# Designing a minibinder for an Aspergillus SCP domain-containing protein

The target is an SCP domain-containing protein from Aspergillus, or possibly one domain of it.

Target sequence: MDSNGLFPFITTVSAKLHYVELYSPLTMDTQDRSSVTPSASNMKPIEWDEGLATAAQQLADSCKFEHNRAGQNLYEGSDPADLVKQAIDAWHNEHKDYNYDSNTCGPNAICGHYTQVVWADSSKVGMAVSSRKCESGMYIVVANYDPVGNYAGEKPYKQQ

Starting binder sequence: MLSFEELKKLVYEAVKAQIRSKASDSKKLKKKAEKLEKELLKEFKKRKLSEEEKEELIDVIAEVLKKYIYKGIEDKMVRKKAKKMLEYRLKLAE

Modelled complex:
């Protein structure tokens, strides 16, 4: 073993790179949660949950674009390139209609996808894309979060 | 002028298309949402709704919100959001 532990370092770097590639949706959710405005004091780390992902896959493959549980975000798109990125970006972009200080969403806007992404107590996520195009011509993306967020009257996180 | 039952269906479809177009890359769905919204506002401009009719439309909007966004959220809070969405459209139609 060389003096700087090259073998362990190489293995560690490889595992870290594989983790990032394997959990691209996790990395994006983590980034969105870490960059909230105003800053959060209590944002929990979010980790991948295979059970949530399996349930997400089942709903996505049913080709029904409707919720089957709380703590769930949906997206549909015809272009499979970057579909997960498109979904997460669309959900996050609702922050533009959300007012943190009053905990309100514009009167004709929807913010529930954003508030779920940045829900501090939601420490687990699992996400899936339908295995093929549905009859609608669209793929379906499903993300499941646990604990469930979006409790009525609660802000998604505490301001720093 | 649509019947009230036809208006309820238009409200349902307009709100459904609004939600889905925001969660989609579909230009076709976006155009559908815009067309339905224009049609809905034209119908609201043609009439005054009774309080009972407003309550029914709020229930229709709340049903769509529960199905496509807020499953598991307390019905009272979903209805509160639905009421704001109806009021916004009614003000635009004045």
């Amino acid at each position: 073993m060389d003096s700087n532990g090259l073998f362990p370092f190489i293995t560690t770097v490889s595992a870290k790179l594989h983790y990032v590639e394997l959990y691209s949706p996790l990395t994006m959710d983590t980034q969105d949660r870490s960059s909230v405005t105003p800053s959060a004091s209590n944002m929990k780390p979010i980790e991948w949950d295979e059970g949530l992902a399996t349930a997400a896959q089942q709903l996505a493959d049913s080709c029904k674009f409707e919720h089957n549980r709380a703590g769930q975000n949906l997206y549909e798109g015809s272009d499979p390139a970057d579909l997960v990125k498109q979904a997460i970006d669309a959900w996050h972009n609702e922050h533009k209609d959300y007012n943190y200080d009053s905990n309100t969403c514009g009167p004709n806007a929807i913010c529930g996808h954003y508030t779920q992404v940045v829900w501090a107590d939601s420490s687990k996520v699992g996400m899936a894309v339908s295995s093929r195009k549905c009859e609608s011509g669209m793929y379906i993306v499903v993300a499941n979060y646990d604990p469930v967020g979006n409790y009525a009257g609660e802000k998604p996180y505490k301001q720093q | 002028m649509l019947s009230f039952e036809e208006l309820k269906k238009l409200v349902y479809e307009a709100v459904k298309a609004q939600i889905r177009s925001k969660a989609s890359d579909s230009k076709k769905l976006k155009k559908k949402a815009e067309k339905l919204e224009k049609e809905l506002l034209k119908e609201f401009k043609k009439r005054k709704l009774s309080e009972e009719e407003k309550e029914e439309l709020i229930d229709v909007i709340a049903e769509v919100l529960k199905k496509y966004i807020y499953k598991g959220i307390e019905d009272k809070m979903v209805r509160k959001k639905a009421k704001k969405m109806l009021e916004y459209r009614l003000k635009l139609a004045e």

Nothing here is measured in an assay; every structure and every effect on binding is a model's prediction.

## The target's strand and nearby loops

The first mutant carries D25L. The binder's loop residue Asp25 hydrogen-bonds with target Tyr75, Glu76 and Ser78 and rests against Gly77. Will D25L let the binder engage the target more strongly?

Prediction: No, far less strongly. The mutant cannot be placed reliably on the target. Leucine probably suits this polar backbone poorly, since its side chain forms no hydrogen bonds. The starting design remains the parent, the best design so far, which only an improved mutant replaces.

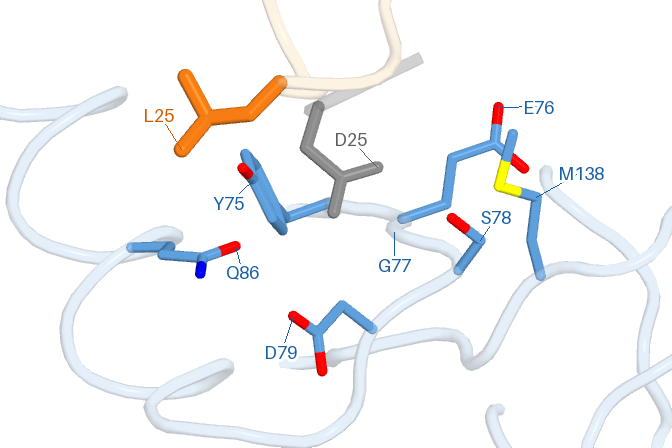
D25L near target Tyr75 through Asp79, with the old side chain gray, the new one orange and target residues blue. Dashes in these pictures mark polar contacts in a single prediction; a bond that most other predictions lack is treated as absent in the text.

In the same binder loop, Ala23 touches target Tyr75 and pairs backbones with Glu76, while Ser24 touches Glu76 and hydrogen-bonds to its backbone. Does A23Q+S24L strengthen binding to the target?

Prediction: No, binding gets much weaker. No dependable bound arrangement emerges. Two larger side chains may crowd the target's strand, but their effects cannot be separated.

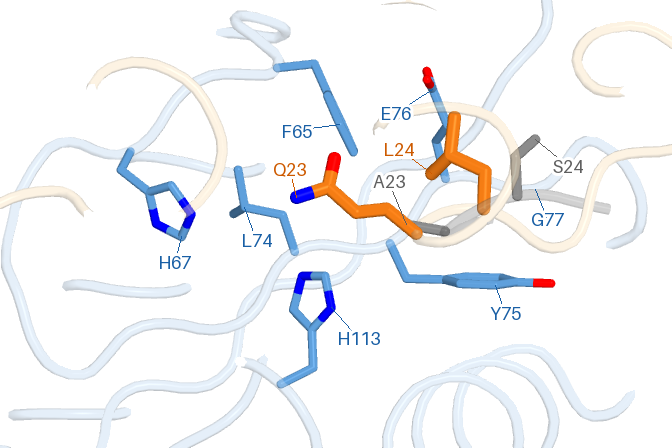
A23Q+S24L, laid onto the parent's pose, near target Phe65, Tyr75, Glu76 and His113.

A23H changes only the binder's alanine beside target Tyr75 and Glu76. Is the interaction likely to be reinforced?

Prediction: No, likely undermined. His23 keeps the Glu76 backbone bond and hydrogen-bonds to target Glu94 and His113, but leaves Tyr75. Binder Tyr70 also loses target Gly112. The new polar bonds apparently do not repay the lost packing.

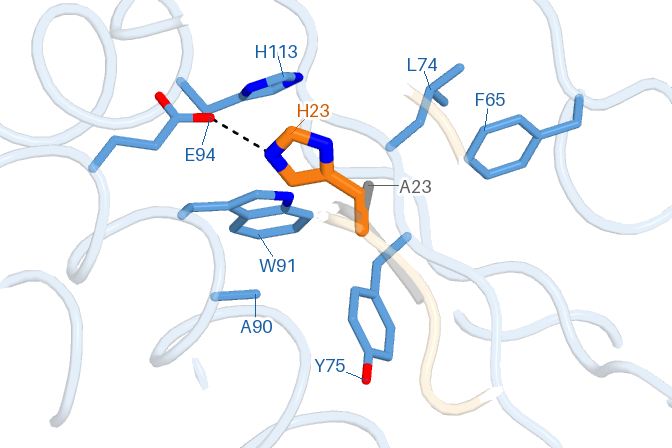
A23H among target Phe65, Tyr75, Trp91, Glu94 and His113.

Leu29, in the binder's helix 2, only grazes target Glu76. Will L29V let the binder engage more strongly?

Prediction: No, less strongly. Val29 is just as peripheral, but binder Ser24 and Asp25 lose hydrogen bonds to target Glu76 and Tyr75, respectively. Valine favors helices less than leucine does and may unsettle the preceding loop.

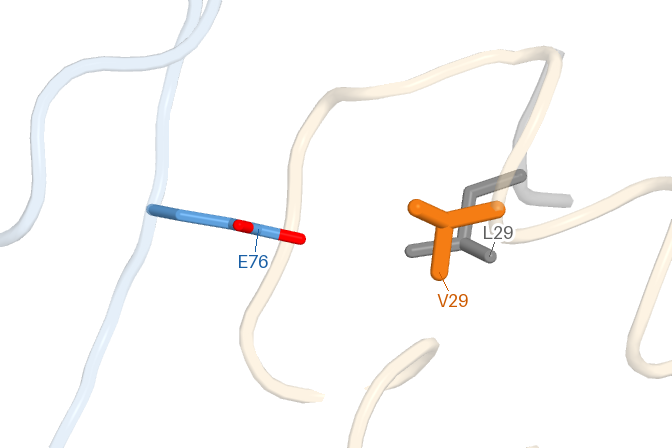
L29V near target Glu76.

From the binder's helix 4, Lys81 hydrogen-bonds to the backbone of target Gly106 and Ala109. Does K81N strengthen binding?

Prediction: No, binding gets much weaker. The binder's position becomes uncertain. Asparagine can donate hydrogen bonds, but is probably too short to reach this target loop.

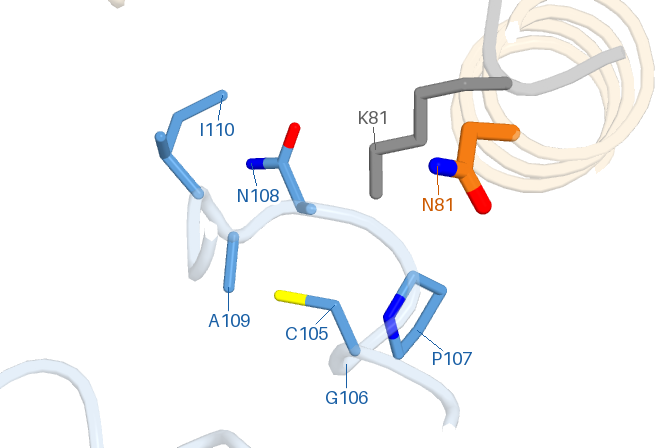
K81N beside the target loop from Cys105 to Ile110.

A23I replaces the binder's Ala23, which meets target Tyr75 and Glu76, with a branched hydrocarbon side chain. Is the interaction likely to be reinforced?

Prediction: Yes, likely reinforced. Ile23 keeps both contacts and also reaches target Phe65 and His113, probably filling a space among the rings that suits a nonpolar group. Binder Asp25 trades its bond to target Tyr75 for another to Ser78. This mutant becomes the parent.

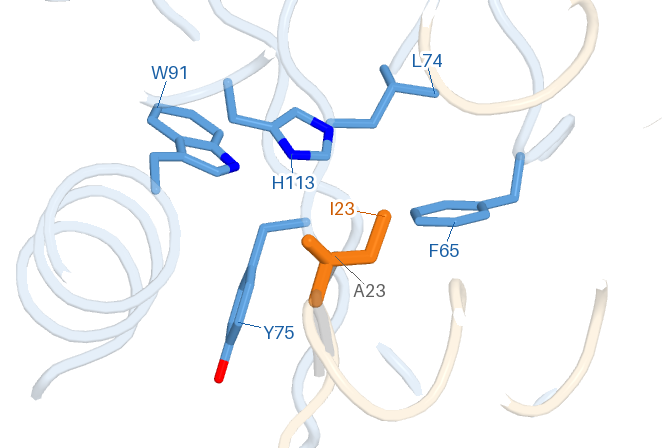
A23I among target Phe65, Leu74, Tyr75, Trp91 and His113.

The binder's Ser24 now only brushes target Tyr75, Glu76 and Met138, while its neighbor Asp25 bonds to Glu76 and Ser78 and lies against Gly77. Will S24M+D25L let the binder engage more strongly?

Prediction: No, far less strongly. The model finds no convincing complex. D25L was damaging alone and may be explanation enough, leaving methionine's part unknown.

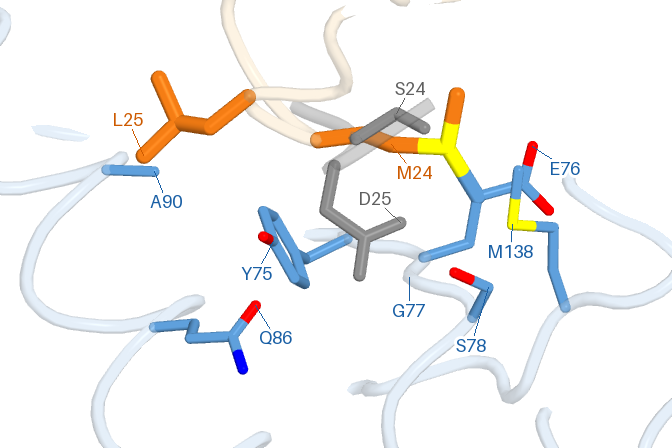
S24M+D25L near target Tyr75 through Ser78 and Met138.

## Helix 4 and the target's loop backbone

K81Q puts a neutral amide where the binder's Lys81 bonds to the backbone of target Gly106 and Ala109. Does it strengthen binding?

Prediction: No, binding gets weaker. Gln81 keeps both bonds, and binder Gln18 and Lys84 gain bonds to target Asn108 and Cys105, respectively, while binder Met85 loses target Ile110. The lost packing or charge may matter, but the contacts do not clearly explain the result.

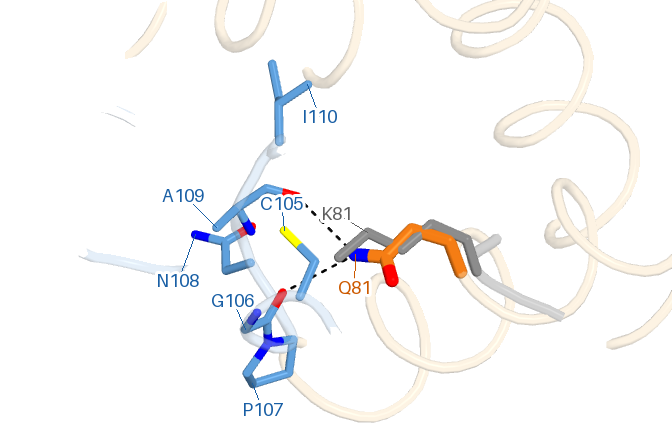
K81Q beside target Cys105 through Ile110.

K81W swaps the same lysine, with its bonds to target Gly106 and Ala109, for a large aromatic residue. Is the interaction likely to be reinforced?

Prediction: No, likely undermined, and severely. Trp81 leans on target Cys105 but makes neither backbone bond, and binder Met85 again loses target Ile110. Bulk seems a poor substitute for a flexible hydrogen-bond donor.

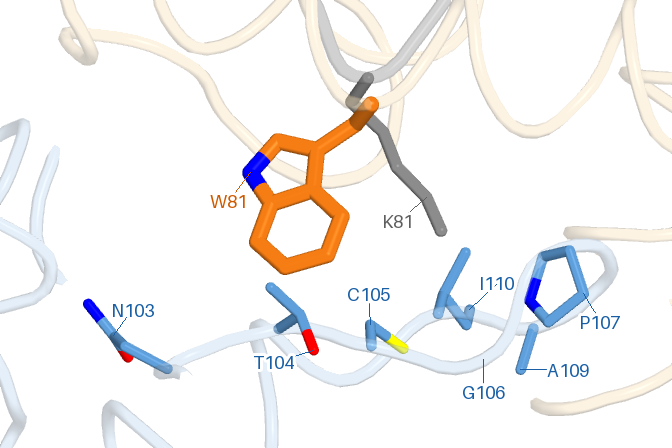
K81W near target Cys105, Gly106, Ala109 and Ile110.

## The strand-facing loop and helices 1 to 3

S24R places a long, positive side chain where the binder's Ser24 lightly touches target Tyr75, Glu76 and Met138. Will it let the binder engage more strongly?

Prediction: No, far less strongly. No trustworthy placement is found. As the only edit, it suggests that the loop needs a small residue here to sit against the strand.

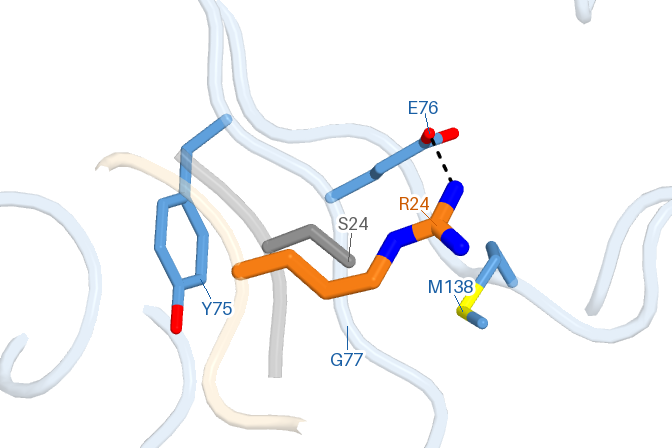
S24R near target Tyr75, Glu76, Gly77 and Met138.

S24D+K67H changes that lightly contacting serine together with Lys67, in the binder's helix 3, which forms a salt bridge with target Glu66. Does the pair strengthen binding?

Prediction: No, binding gets much weaker. The complex is too uncertain to show contacts. Aspartate might repel target Glu76, and the mostly neutral histidine would probably forfeit the salt bridge, but neither edit is tested alone.

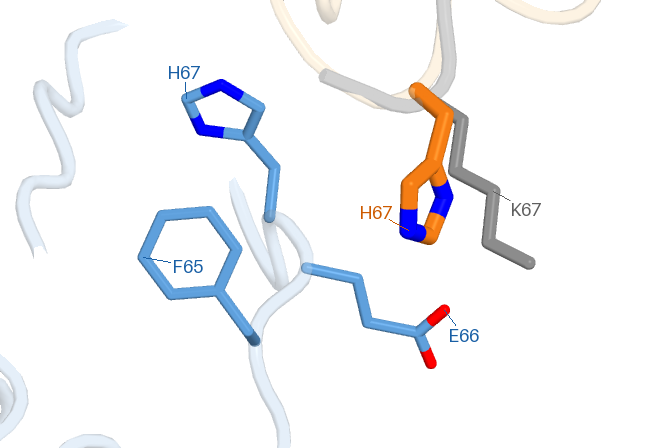
K67H, with the mutant laid onto the parent's pose, near target Phe65, Glu66 and His67.

Ile19, in the binder's helix 1, rests against target Ile110. Is the interaction likely to be reinforced by I19V?

Prediction: No, likely left as is. Val19 still reaches Ile110, which may be all this position needs. Binder Tyr70 and Met85 lose their contacts with target Gly112 and Ile110 at little apparent cost. The parent keeps Ile19.

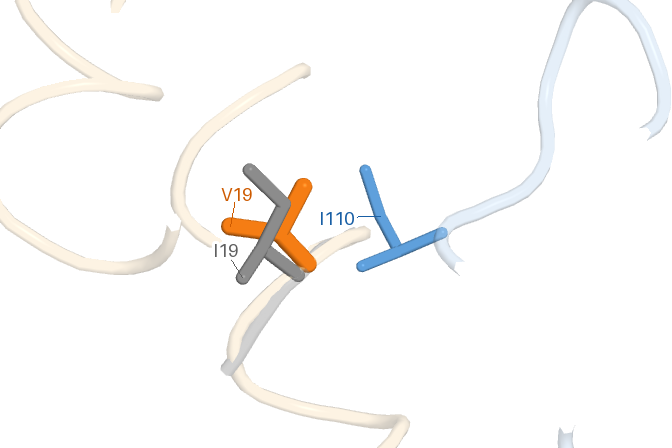
I19V beside target Ile110.

L29P puts proline in the binder's helix 2, where Leu29 makes only glancing contact with target Glu76. Will it let the binder engage more strongly?

Prediction: No, far less strongly. Pro29 has no consistent target contact, and binder Tyr68 loses target Phe65. Proline lacks the backbone hydrogen used in helical bonding, so, as with valine, the cost probably comes through the binder's own fold.

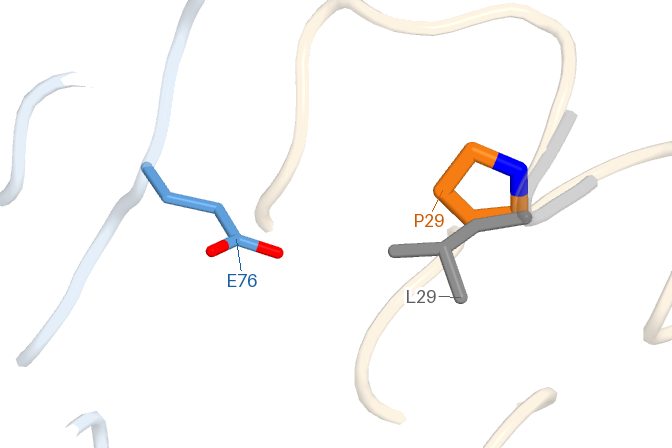
L29P near target Glu76.

## Helix 3 and the loop after it

The binder's Ile69, in helix 3, sits against target Ile110 and His113. Does I69V strengthen binding?

Prediction: Yes, it strengthens binding. Val69 keeps both contacts and adds target Gly112, while binder Asp25 regains its backbone bond to target Tyr75. The smaller side chain may let the helix settle closer. The parent now carries A23I+I69V.

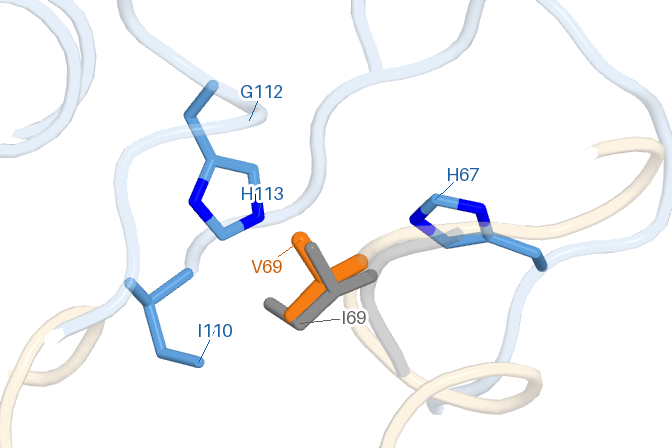
I69V among target His67, Ile110, Gly112 and His113.

In the binder loop after helix 3, Lys71 lies along target His67, Asn68 and Arg69. Binder Lys81 still bonds to target Gly106 and Ala109. Is the interaction likely to be reinforced by K71G+K81Q?

Prediction: Yes, likely reinforced. Gly71 hardly meets the target, and Gln81 keeps both backbone bonds. Among other shifts, binder Lys22 gains target Ile110 and binder Met77 loses target Ala152. Glycine may ease the turn or relieve repulsion from Arg69. However, K71G is never tested alone, and K81Q alone hurt an earlier parent, so the credit belongs to the pair. Both edits join the parent.

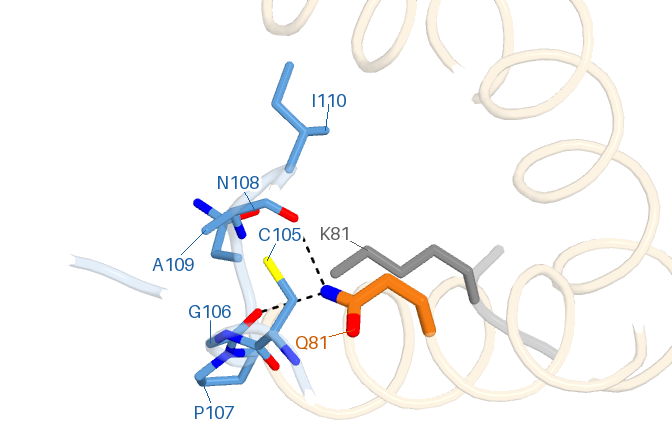
The K81Q edit of this mutant beside target Cys105 through Ile110.

The binder's Tyr68, in helix 3, hydrogen-bonds through its backbone to target His67, and binder Gly71 skims His67, Arg69 and Ala70. Will Y68V+G71W let the binder engage more strongly?

Prediction: No, less strongly. Val68 keeps the backbone bond, and Trp71 lies against the residues that glycine skimmed. Binder Tyr70 gains a bond to target Gly112 but leaves Asn150, and binder Gln18 and Ser24 lose bonds to target Asn108 and Glu76. Together the edits may shift how the binder sits.

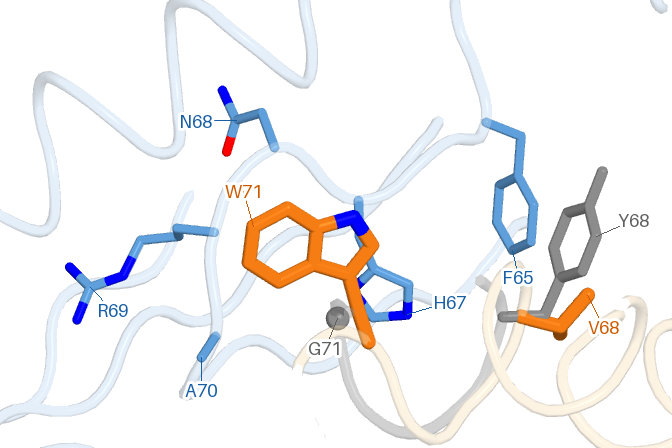
Y68V+G71W near target Phe65, His67, Arg69 and Ala70.

## The end of helix 1 and its loop

The binder's Asp25 now pairs backbones with target Glu76, touches Gly77 and Ser78, and hydrogen-bonds to Ser78 and Asp79. Does D25H strengthen binding?

Prediction: No, binding gets weaker. His25 retains only the Glu76 bond. Binder Ile23 loses target Tyr75, and binder Ser24 loses its bond to Glu76. Aspartate's compact carboxylate seems to anchor the loop as neither histidine nor leucine can.

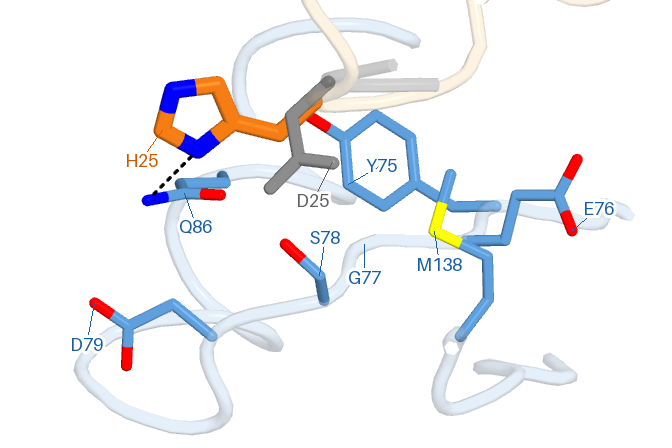
D25H near target Tyr75 through Asp79.

Lys22, at the end of the binder's helix 1, lies against target Ile110. Is the interaction likely to be reinforced by K22R?

Prediction: No, likely left as is. Arg22 keeps that contact and bonds to the backbone of target Asn108, while binder Gln18 loses its own bond to Asn108. The changes plausibly cancel, and the parent keeps Lys22.

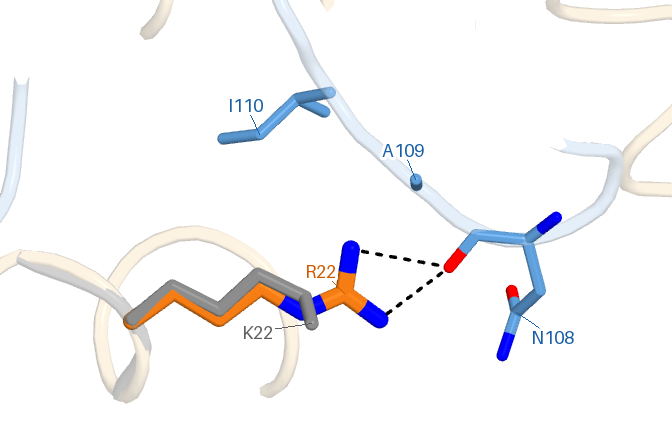
K22R beside target Asn108, Ala109 and Ile110.

## The whole interface

The best design carries A23I+I69V+K71G+K81Q. It is predicted to bind far better than the starting design, with a confidently modelled interface.

Final binder sequence: MLSFEELKKLVYEAVKAQIRSKISDSKKLKKKAEKLEKELLKEFKKRKLSEEEKEELIDVIAEVLKKYVYGGIEDKMVRKQAKKMLEYRLKLAE

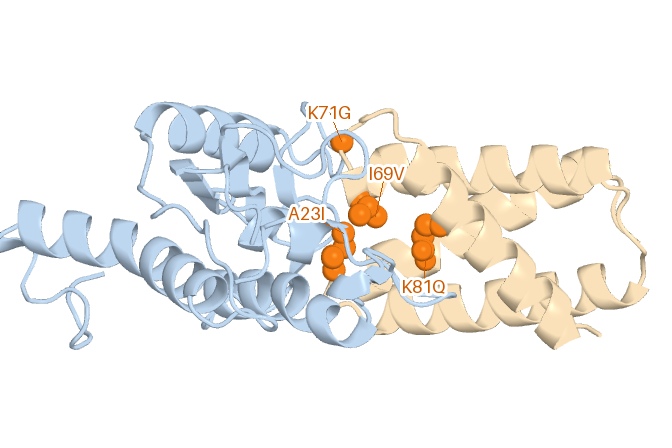
The final complex, with the target pale blue, the binder pale orange and side chains that differ from the start as orange spheres.

Along the target's strand, the predictions favor a binder loop that pairs with the Glu76 backbone. Binder position 23 does best with nonpolar isoleucine among target Phe65, Tyr75 and His113, position 24 with a small serine, and position 25 with aspartate bonding around target Ser78.

Around target Ile110, they favor modest hydrophobic side chains: valine at binder position 69, and isoleucine or valine at 19. Lysine and arginine serve about equally at 22. The backbone of target Gly106 and Ala109 appears to want a long, flexible hydrogen-bond donor at binder position 81, either lysine or, when paired with glycine at 71, glutamine. Binder Arg20, salt-bridged to target Glu76, and binder Tyr88 and Arg89, at target Asn108, also form part of the modelled interface, though no mutant tests them.

The predictions argue against histidine at binder position 23, a large side chain at 24, replacing the aspartate at 25, poor helix formers at 29, and short or bulky aromatic residues at 81. They also disfavor several mutants that gain contacts locally while losing established packing or backbone hydrogen bonds elsewhere.